Side-chain changes in a minibinder for a Leptospiraceae GatB/YqeY domain

A glycine near the start of a helix, with a methionine on one side and a lysine on the other, marked the site on the target, a GatB/YqeY domain-containing protein from a Leptospiraceae bacterium. All structures and binding outcomes described here came from computation, and none was measured.

The target sequence was: MGQLQDKIEADLRHALKNRLQQELATLRLLKSDLQYELTKDGSSEMDDEQVKVVLKRAVKKRRESIEQFEKAGKTEQAAQEQAELEIIERYLPAAVSAAEVERLVDEVCASVNPTGPSDMGKVMGAVMGKLKGQNVEGKLVKDLVQKKLQTL

The starting binder, of 68 residues, was: EEEEEEAVDVYEIIEVLELMDNEKDLKSALRELLKEYDLSPKVREALKKFAKRRIKELEEEEEEEEED

Modelled complex:
């Protein structure tokens, strides 16, 4: 059993024993997601990289829900999703900041010398390749690459 | 060769390909990503098949929008 799965299980037991209701509810949903992935695989354990895939998916779903709730003016529901998101992100490495992504985009563009938006795929692929294995949302990178290419 | 590392690598590559809006960008992105990822030939071929299916989906989406 990987270190992340062990930590999630330990935090779940801690939240249950100490009646930490919000954390308990969130960790139960996360455990359910992990168990669903194990059932598809026929396995009883996940390593840390498999757990990270599940965690990234869970974060993405909540970010999408937050966007939809904010768009609909449902701020209380967006805040609940944000709180769950923050608990889940505790098990992932720190996200690459937008400022760091912008700096990398500038660096890649200096090397690739794109001519404009028609080079989106080339620049996007190069940037994401340099971000291999890091905690970064692909949509954020796409938005920043698109913004940069529009200025050329 | 570790299968767990390939699972995360595949997830990352697929996320990028799903964000591409046309055949040119998708092919260019995949080409650049394959330079950085050390993947088995079997996984590389599976990704190329995924890319071909995705390109067909994009072409079908464009045709439907134009007909409407």
């Amino acid at each position: 059993m990987g270190q992340l799965q062990d930590k999630i299980e330990a935090d779940l037991r801690h939240a249950l024993k100490n009646r930490l209701q919000q954390e308990l509810a969130t960790l139960r949903l996360l455990k359910s997601d992990l168990q669903y992935e194990l059932t598809k695989d026929g396995s009883s354990e996940m390593d840390d990289e498999q757990v990270k895939v599940v965690l990234k998916r869970a974060v993405k779903k909540r970010r999408e829900s937050i966007e939809q709730f904010e768009k609909a003016g449902k701020t209380e529901q967006a805040a609940q999703e944000q709180a769950e998101l923050e608990i889940i992100e505790r098990y992932l490495p720190a996200a690459v900041s937008a400022a760091e992504v912008e700096r990398l985009v500038d660096e890649v563009c200096a090397s690739v010398n794109p001519t404009g938006p028609s080079d989106m795929g080339k620049v996007m692929g190069a940037v994401m390749g340099k971000l291999k294995g890091q905690n970064v949302e692909g949509k954020l990178v796409k938005d920043l690459v698109q913004k940069k290419l529009q200025t050329l | 060769e570790e299968e767990e590392e390939e699972a995360v690598d595949v997830y990352e590559i697929i996320e990028v390909l799903e964000l591409m809006d046309n055949e040119k960008d998708l092919k260019s992105a995949l080409r650049e990503l394959l330079k950085e990822y050390d993947l088995s030939p079997k996984v590389r071929e599976a990704l190329k098949k995924f890319a071909k299916r995705r390109i067909k989906e994009l072409e079908e989406e464009e045709e439907e929008e134009e007909e409407d």

The binder's first helix ran past target Val53 and Lys56 toward Gly138 and Lys142, while its second lay along the target helix bearing Gly121, Gly125 and Gly129. Each design made one or two swaps in the incumbent, the best binder so far, and was compared with it.

The first design changed valine 8 to alanine and glutamate 32 to aspartate. Predicted binding was diminished. Binder Val8 had rested against target Val53, which alanine scarcely reached, and Asp32 kept the contact with target Gly125 but lost Lys122. Both swaps shortened a side chain that made contact, so either could have been responsible. The starting binder remained the incumbent.

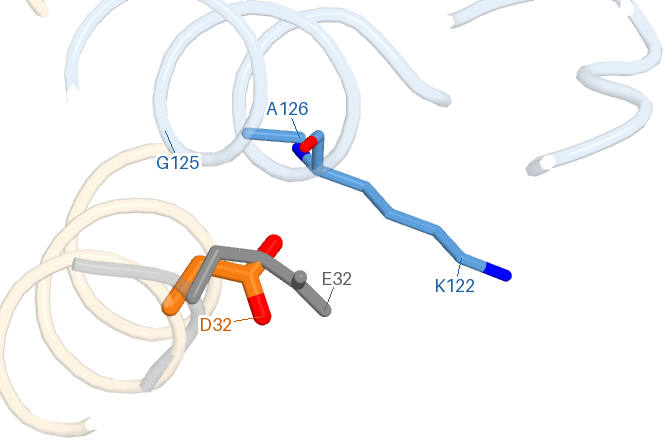
Glutamate 32 to aspartate beside target Lys122, Gly125 and Ala126, with the old side chain gray, the new one orange and target residues blue. Throughout, dashed lines are the polar contacts of just the one model drawn; the text goes by what most predictions agree on, which may be fewer bonds.

Following the swaps of glutamate 12 to glutamine and tyrosine 37 to threonine, the complex was predicted to be less stable. Neutral Gln12 gave up the salt bridge to target Lys56, although it hydrogen-bonded to the backbone of Gly133 and Gln134. Thr37 only grazed target Lys132, against which the tyrosine had lain. The two losses could not be separated, and neither swap was kept.

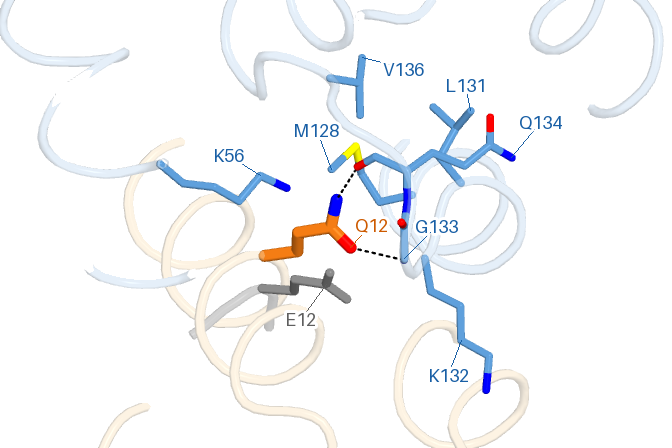
Glutamate 12 to glutamine among target Lys56, Met128, Gly133 and Gln134.

In the next design, alanine 29 to arginine sharply reduced predicted binding. Binder Ala29 had sat directly against target Gly121, with a hydrogen bond between their backbones, and the variant yielded no reliable bound arrangement. Because glycine lets helices approach very closely, there was probably no room for a long side chain. Alanine stayed.

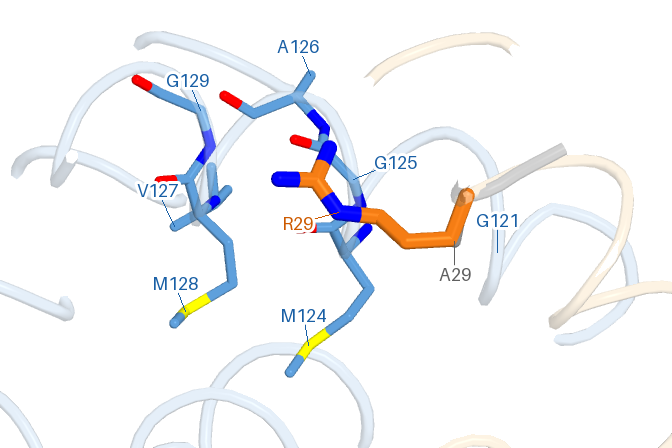
Alanine 29 to arginine, laid onto the earlier design's pose, with target Gly121, Met124 and Gly125.

With glutamate 12 to glutamine and aspartate 25 to alanine, predicted affinity stayed near that of the incumbent, which was retained. Gln12 now leaned on target Met128, having lost its bonds to Lys56 and Gly133. Ala25 gave up contact with target Met120 and the hydrogen bond to Gly121. New contacts, from binder Met20 to target Met120 and binder Glu4 to target Glu49, may have compensated. Evidently the salt bridge at position 12 was dispensable in this setting.

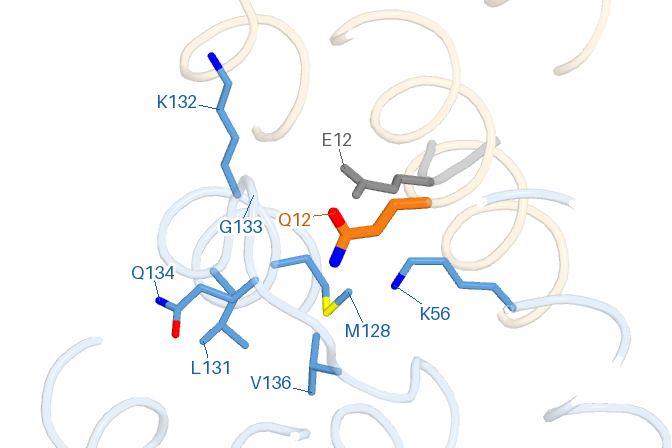
Glutamate 12 to glutamine with target Lys56, Met128 and Gly133.

Once valine 16 to methionine and glutamate 32 to histidine were made, the binder was expected to grip far more loosely. Met16 extended beyond the valine's partner, target Met128, to Met124 and Val141, while His32 met target Lys122 and Gly125 as glutamate had. The contacts did not explain so large a loss, though crowding by either bulkier residue was possible. Both swaps were dropped.

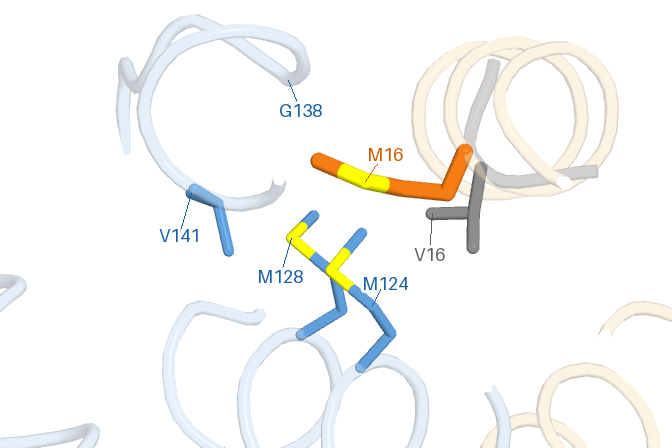
Valine 16 to methionine with target Met124, Met128 and Val141.

Leucine 19 to aspartate was examined next. Predicted binding was weakened, and leucine was kept. It had nestled against target Gly138, Lys139 and Lys142, whereas aspartate preserved only the backbone hydrogen bond to Lys142. Binder Glu15 also lost its bond to target Gly138. Lysine has a long hydrocarbon stem beneath its charge, and this patch appeared to prefer nonpolar cover to an opposing charge.

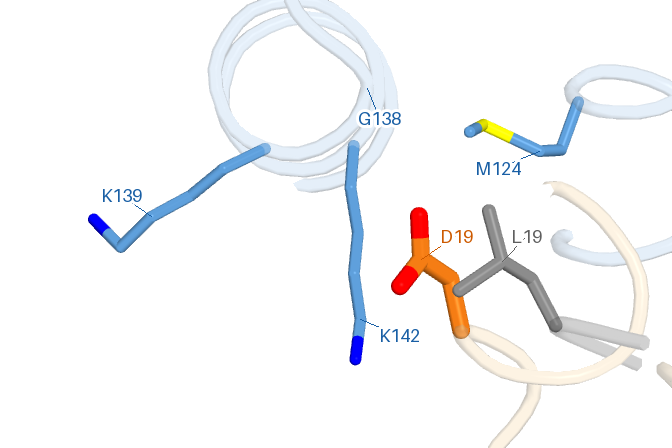
Leucine 19 to aspartate with target Gly138, Lys139 and Lys142.

Following the swap of alanine 29 to lysine, the modelled complex was far less stable. The close fit against target Gly121 gave way to no dependable placement at all. Like arginine, lysine is long and positive, so both its bulk and its charge near target Lys122 were plausible obstacles. The incumbent stood.

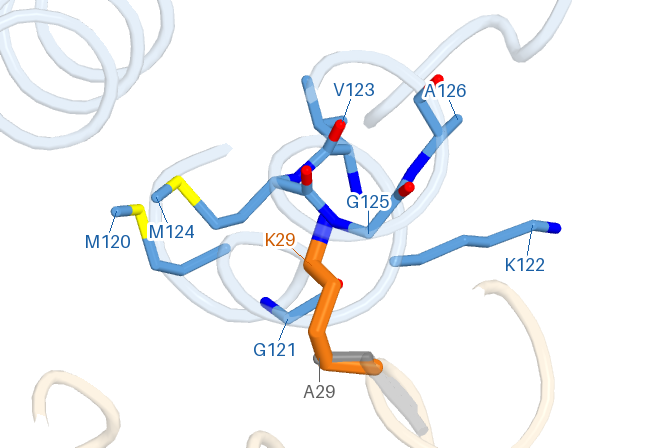
Alanine 29 to lysine, laid onto the earlier design's pose, with target Gly121, Lys122 and Gly125.

In the design that followed, aspartate 21 to glutamine hardly altered predicted binding and was not adopted. Binder Asp21, in the loop between the first two helices, had formed a salt bridge with target Lys142, which glutamine merely brushed. Ion pairs exposed to water often contribute little, and that may have been the case here.

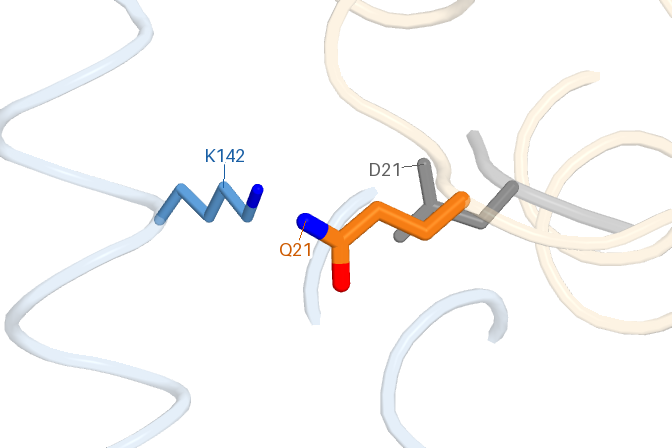
Aspartate 21 to glutamine beside target Lys142.

For glutamate 15 to tyrosine together with leucine 19 to valine, predicted affinity fell far below the incumbent's. Binder Glu15 had hydrogen-bonded to the backbone of target Gly138, and Leu19 had covered that glycine and two lysines. No credible complex emerged for the variant. A large ring at one position or a shorter branch at the other could have spoiled the fit, and neither was carried forward.

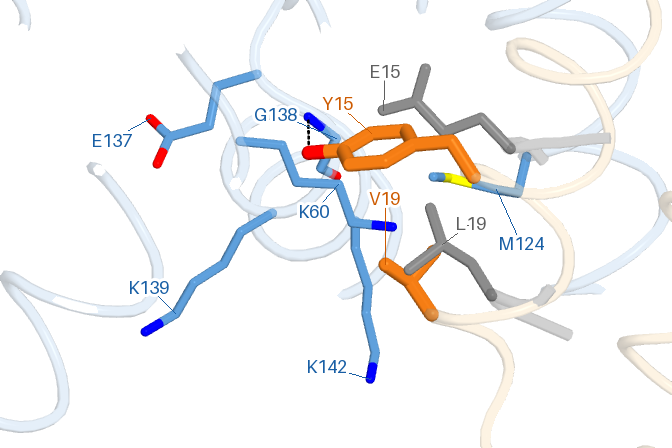
Glutamate 15 to tyrosine and leucine 19 to valine with target Glu137, Gly138, Lys139 and Lys142.

Once serine 28 to aspartate was made, the binder was expected to hold about as tightly as before. Both residues lay against target Gly121 and Lys122, and the added negative charge formed no salt bridge with the lysine. The position seemed to accept either small polar side chain, and serine remained.

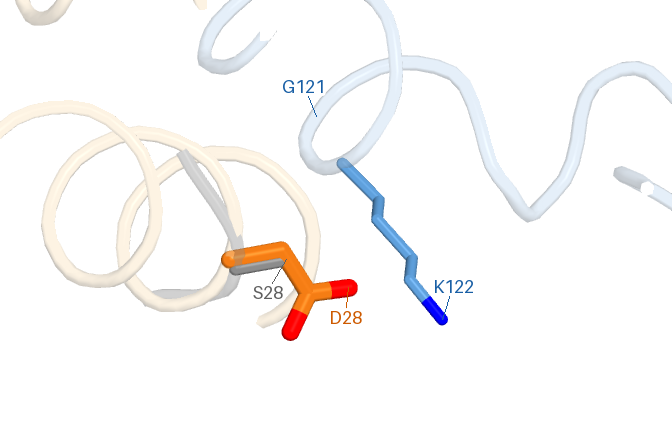
Serine 28 to aspartate with target Gly121 and Lys122.

The next design examined glutamate 32 to valine. Predicted binding was enhanced, and this design became the incumbent. Valine kept the contacts with target Lys122 and Gly125 and added Ala126. A compact nonpolar group plausibly suited this shallow surface of glycine, alanine and lysine stem better than a carboxylate did. Elsewhere, binder Val8 gained contact with target Lys52 and Lys56, and binder Glu15 settled against target Gly138, although Ala29 lost its backbone hydrogen bond to the target.

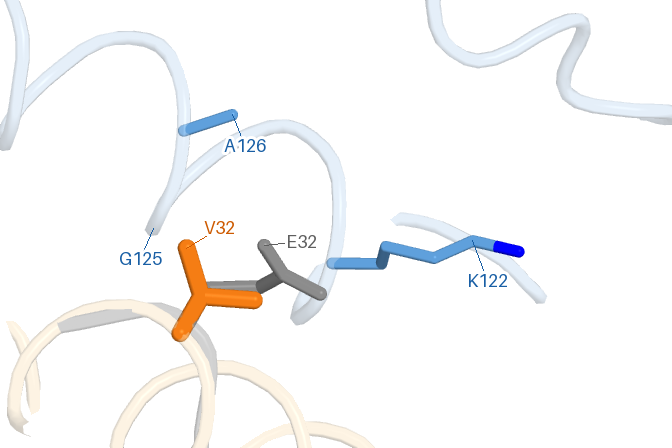
Glutamate 32 to valine with target Lys122, Gly125 and Ala126.

Following glutamate 5 to arginine and aspartate 25 to alanine, the complex was computed to be less stable, and both swaps were discarded. Binder Glu5 had lain against target Glu49, but arginine hardly reached it despite the complementary charge. Ala25 again lost its hold on target Met120 and Gly121, and binder Val8 slipped from target Lys52 and Lys56. Since Ala25 had been tolerated in another pairing, it could not simply be blamed.

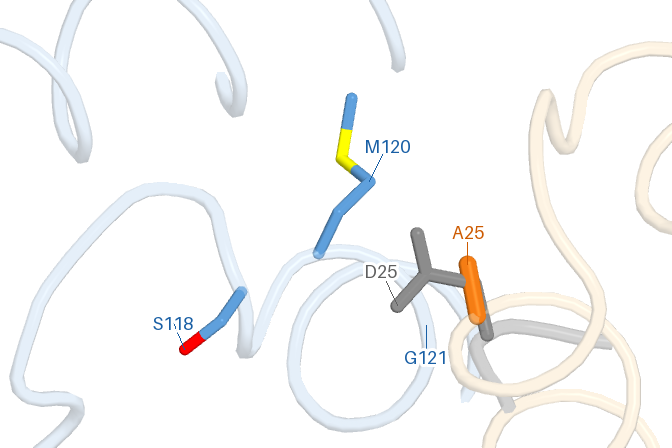
Aspartate 25 to alanine with target Ser118, Met120 and Gly121.

In the Val32 incumbent, alanine 7 to leucine reduced predicted binding. Alanine had fitted against target Glu49, whereas leucine found no lasting partner, and neighbouring Val8 lost target Lys52 and Lys56. The larger side chain may have shifted this end of the first helix. Alanine was retained.

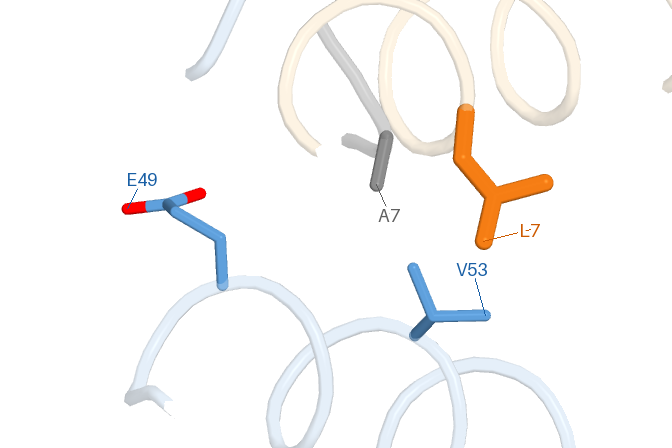
Alanine 7 to leucine near target Glu49 and Val53.

With valine 8 to isoleucine and valine 16 to lysine, predicted affinity dropped steeply, and the incumbent was unchanged. Ile8 only skimmed target Glu49, Lys52 and Lys56, losing the valine's backbone hydrogen bond to Glu49. Lys16 traded target Met124 for Gly138 and a hydrogen bond to the Val136 backbone, while binder Glu12 and Glu15 lost their bonds to the target backbone. A charge beside target Met128 was a plausible cost, but it was not tested alone.

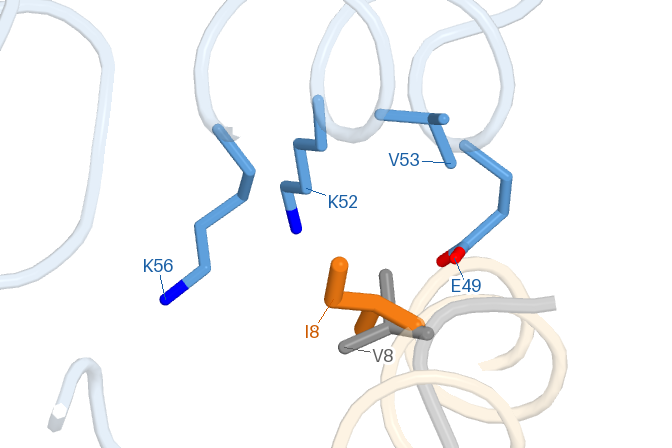
Valine 8 to isoleucine with target Glu49, Lys52, Val53 and Lys56.

Once alanine 29 to arginine was made in the Val32 incumbent, the expected grip was far looser. Ala29 had still pressed on target Gly121, and arginine again left the binder without a trustworthy placement. The likely lack of room thus persisted even where the backbone hydrogen bond was already absent. The swap was rejected.

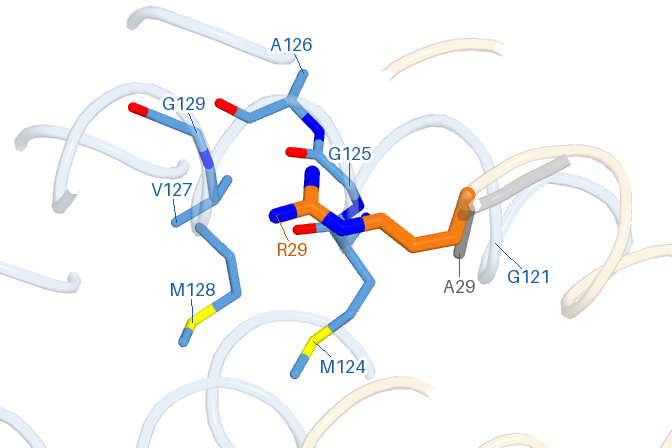
Alanine 29 to arginine, laid onto the earlier design's pose, with target Gly121, Gly125 and Met128.

Glutamate 4 to glycine was then examined. Predicted binding was essentially unaffected, and the swap was set aside. Binder Glu4 had made only glancing contact with target Asp47 and Glu49, and glycine did the same while also grazing Gln50. Any relief from removing an acid there may have been offset by binder Glu15 drawing close to the like-charged target Glu137.

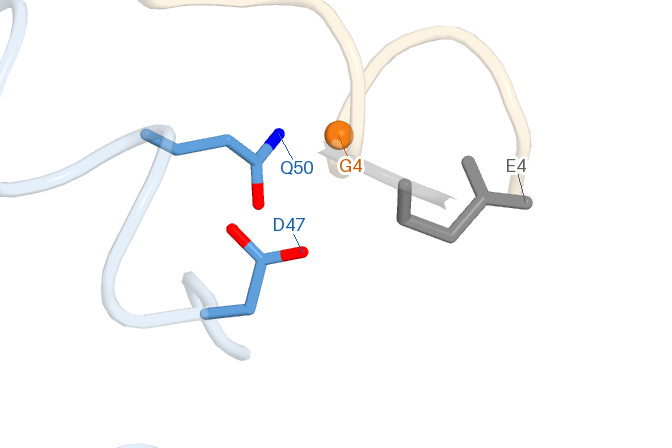
Glutamate 4 to glycine, with the old binder laid onto the new pose, near target Asp47 and Gln50.

Following glutamate 1 to serine combined with glutamate 4 to glycine, the complex was predicted to be more stable, and this design became the incumbent. Binder Glu1 had made no persistent contact, whereas serine lightly touched target Asp47, and Gly4 behaved as before. Since Gly4 alone had been neutral, the gain pointed to Ser1 or to the pair. Such faint contacts explained little, but less negative charge near target Asp47 and Glu49 may have eased repulsion.

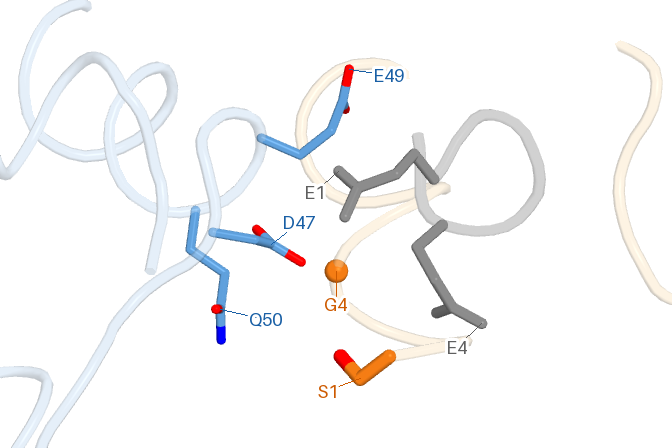
Glutamate 1 to serine and glutamate 4 to glycine, with the old binder laid onto the new pose, near target Asp47, Glu49 and Gln50.

In this new background, alanine 7 to leucine lowered predicted binding and was not kept. Leucine exchanged the alanine's contact with target Glu49 for one with Val53. Binder Val8 also gained target Val53 but lost Lys52, and binder Ser1 hydrogen-bonded to target Asp47. Both leucine designs had therefore lost the Glu49 and Lys52 contacts, suggesting that alanine seated the helix better.

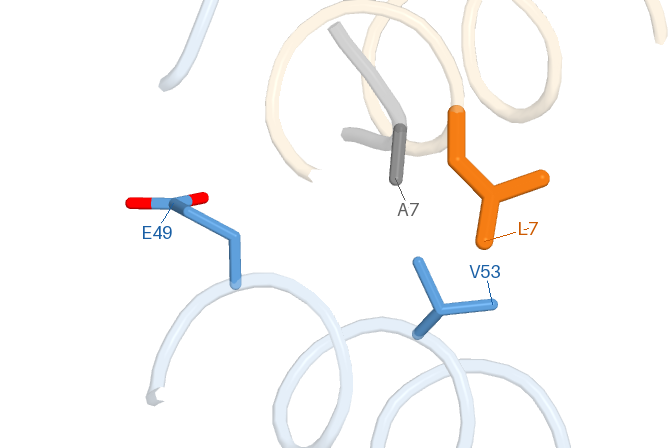
Alanine 7 to leucine with target Glu49 and Val53.

For tyrosine 37 to glutamate, predicted affinity was below the incumbent's. Glutamate stayed against target Lys132 and added a salt bridge, but binder Val8 lost target Lys52 and binder Val16 lost target Met124. Together with the earlier threonine design, this suggested that a broad ring along the lysine served better than a smaller polar group, even an oppositely charged one. Tyrosine stayed.

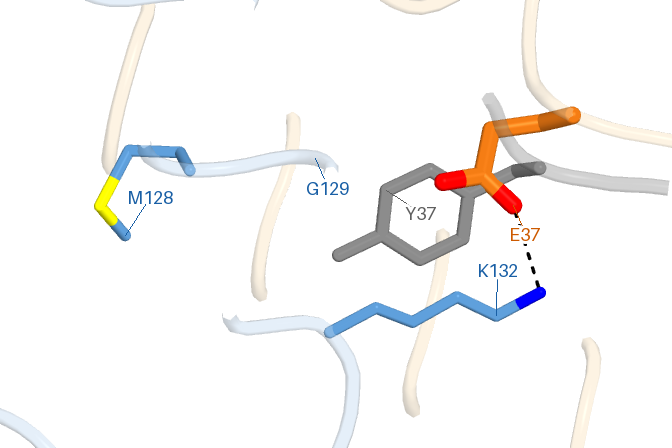
Tyrosine 37 to glutamate with target Met128, Gly129 and Lys132.

The best design overall carried glutamate 1 to serine, glutamate 4 to glycine and glutamate 32 to valine. It was predicted to bind far better than the starting binder, and its interface was modelled with confidence.

Its sequence was: SEEGEEAVDVYEIIEVLELMDNEKDLKSALRVLLKEYDLSPKVREALKKFAKRRIKELEEEEEEEEED

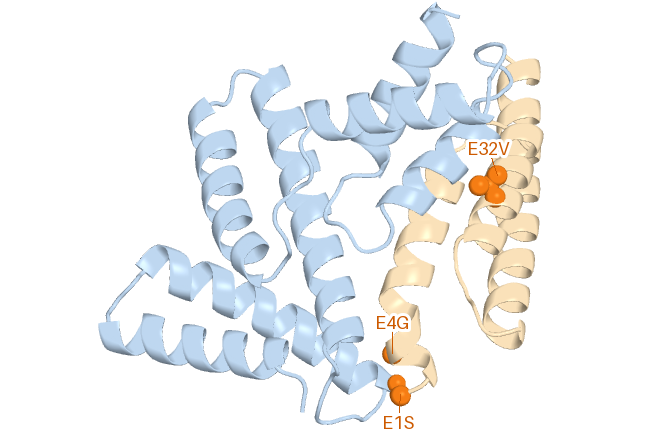
The whole final complex, with the target pale blue, the binder pale orange and the side chains that differ from the start as orange spheres.

The predictions favored close, largely nonpolar contact with the target's glycine-rich helix. This meant a small residue at binder position 29 against target Gly121, and a compact hydrophobic one at 32 over target Gly125 and Ala126. On the binder's first helix they favored alanine at 7 against target Glu49 and leucine at 19 over target Gly138, Lys139 and Lys142, with tyrosine at 37, beyond the second helix, along target Lys132. Binder Val8, Glu15 and Val16 also carried the interface and seemed best preserved, although they were changed only in paired swaps.

The predictions further favored fewer acidic residues at the binder's N-terminus, near target Asp47 and Glu49, and allowed some freedom at binder positions 21 and 28. They weighed against long, positive side chains at 29, extra bulk at 7, and replacing the nonpolar cover at 19 or 37 with acids aimed at the target's lysines.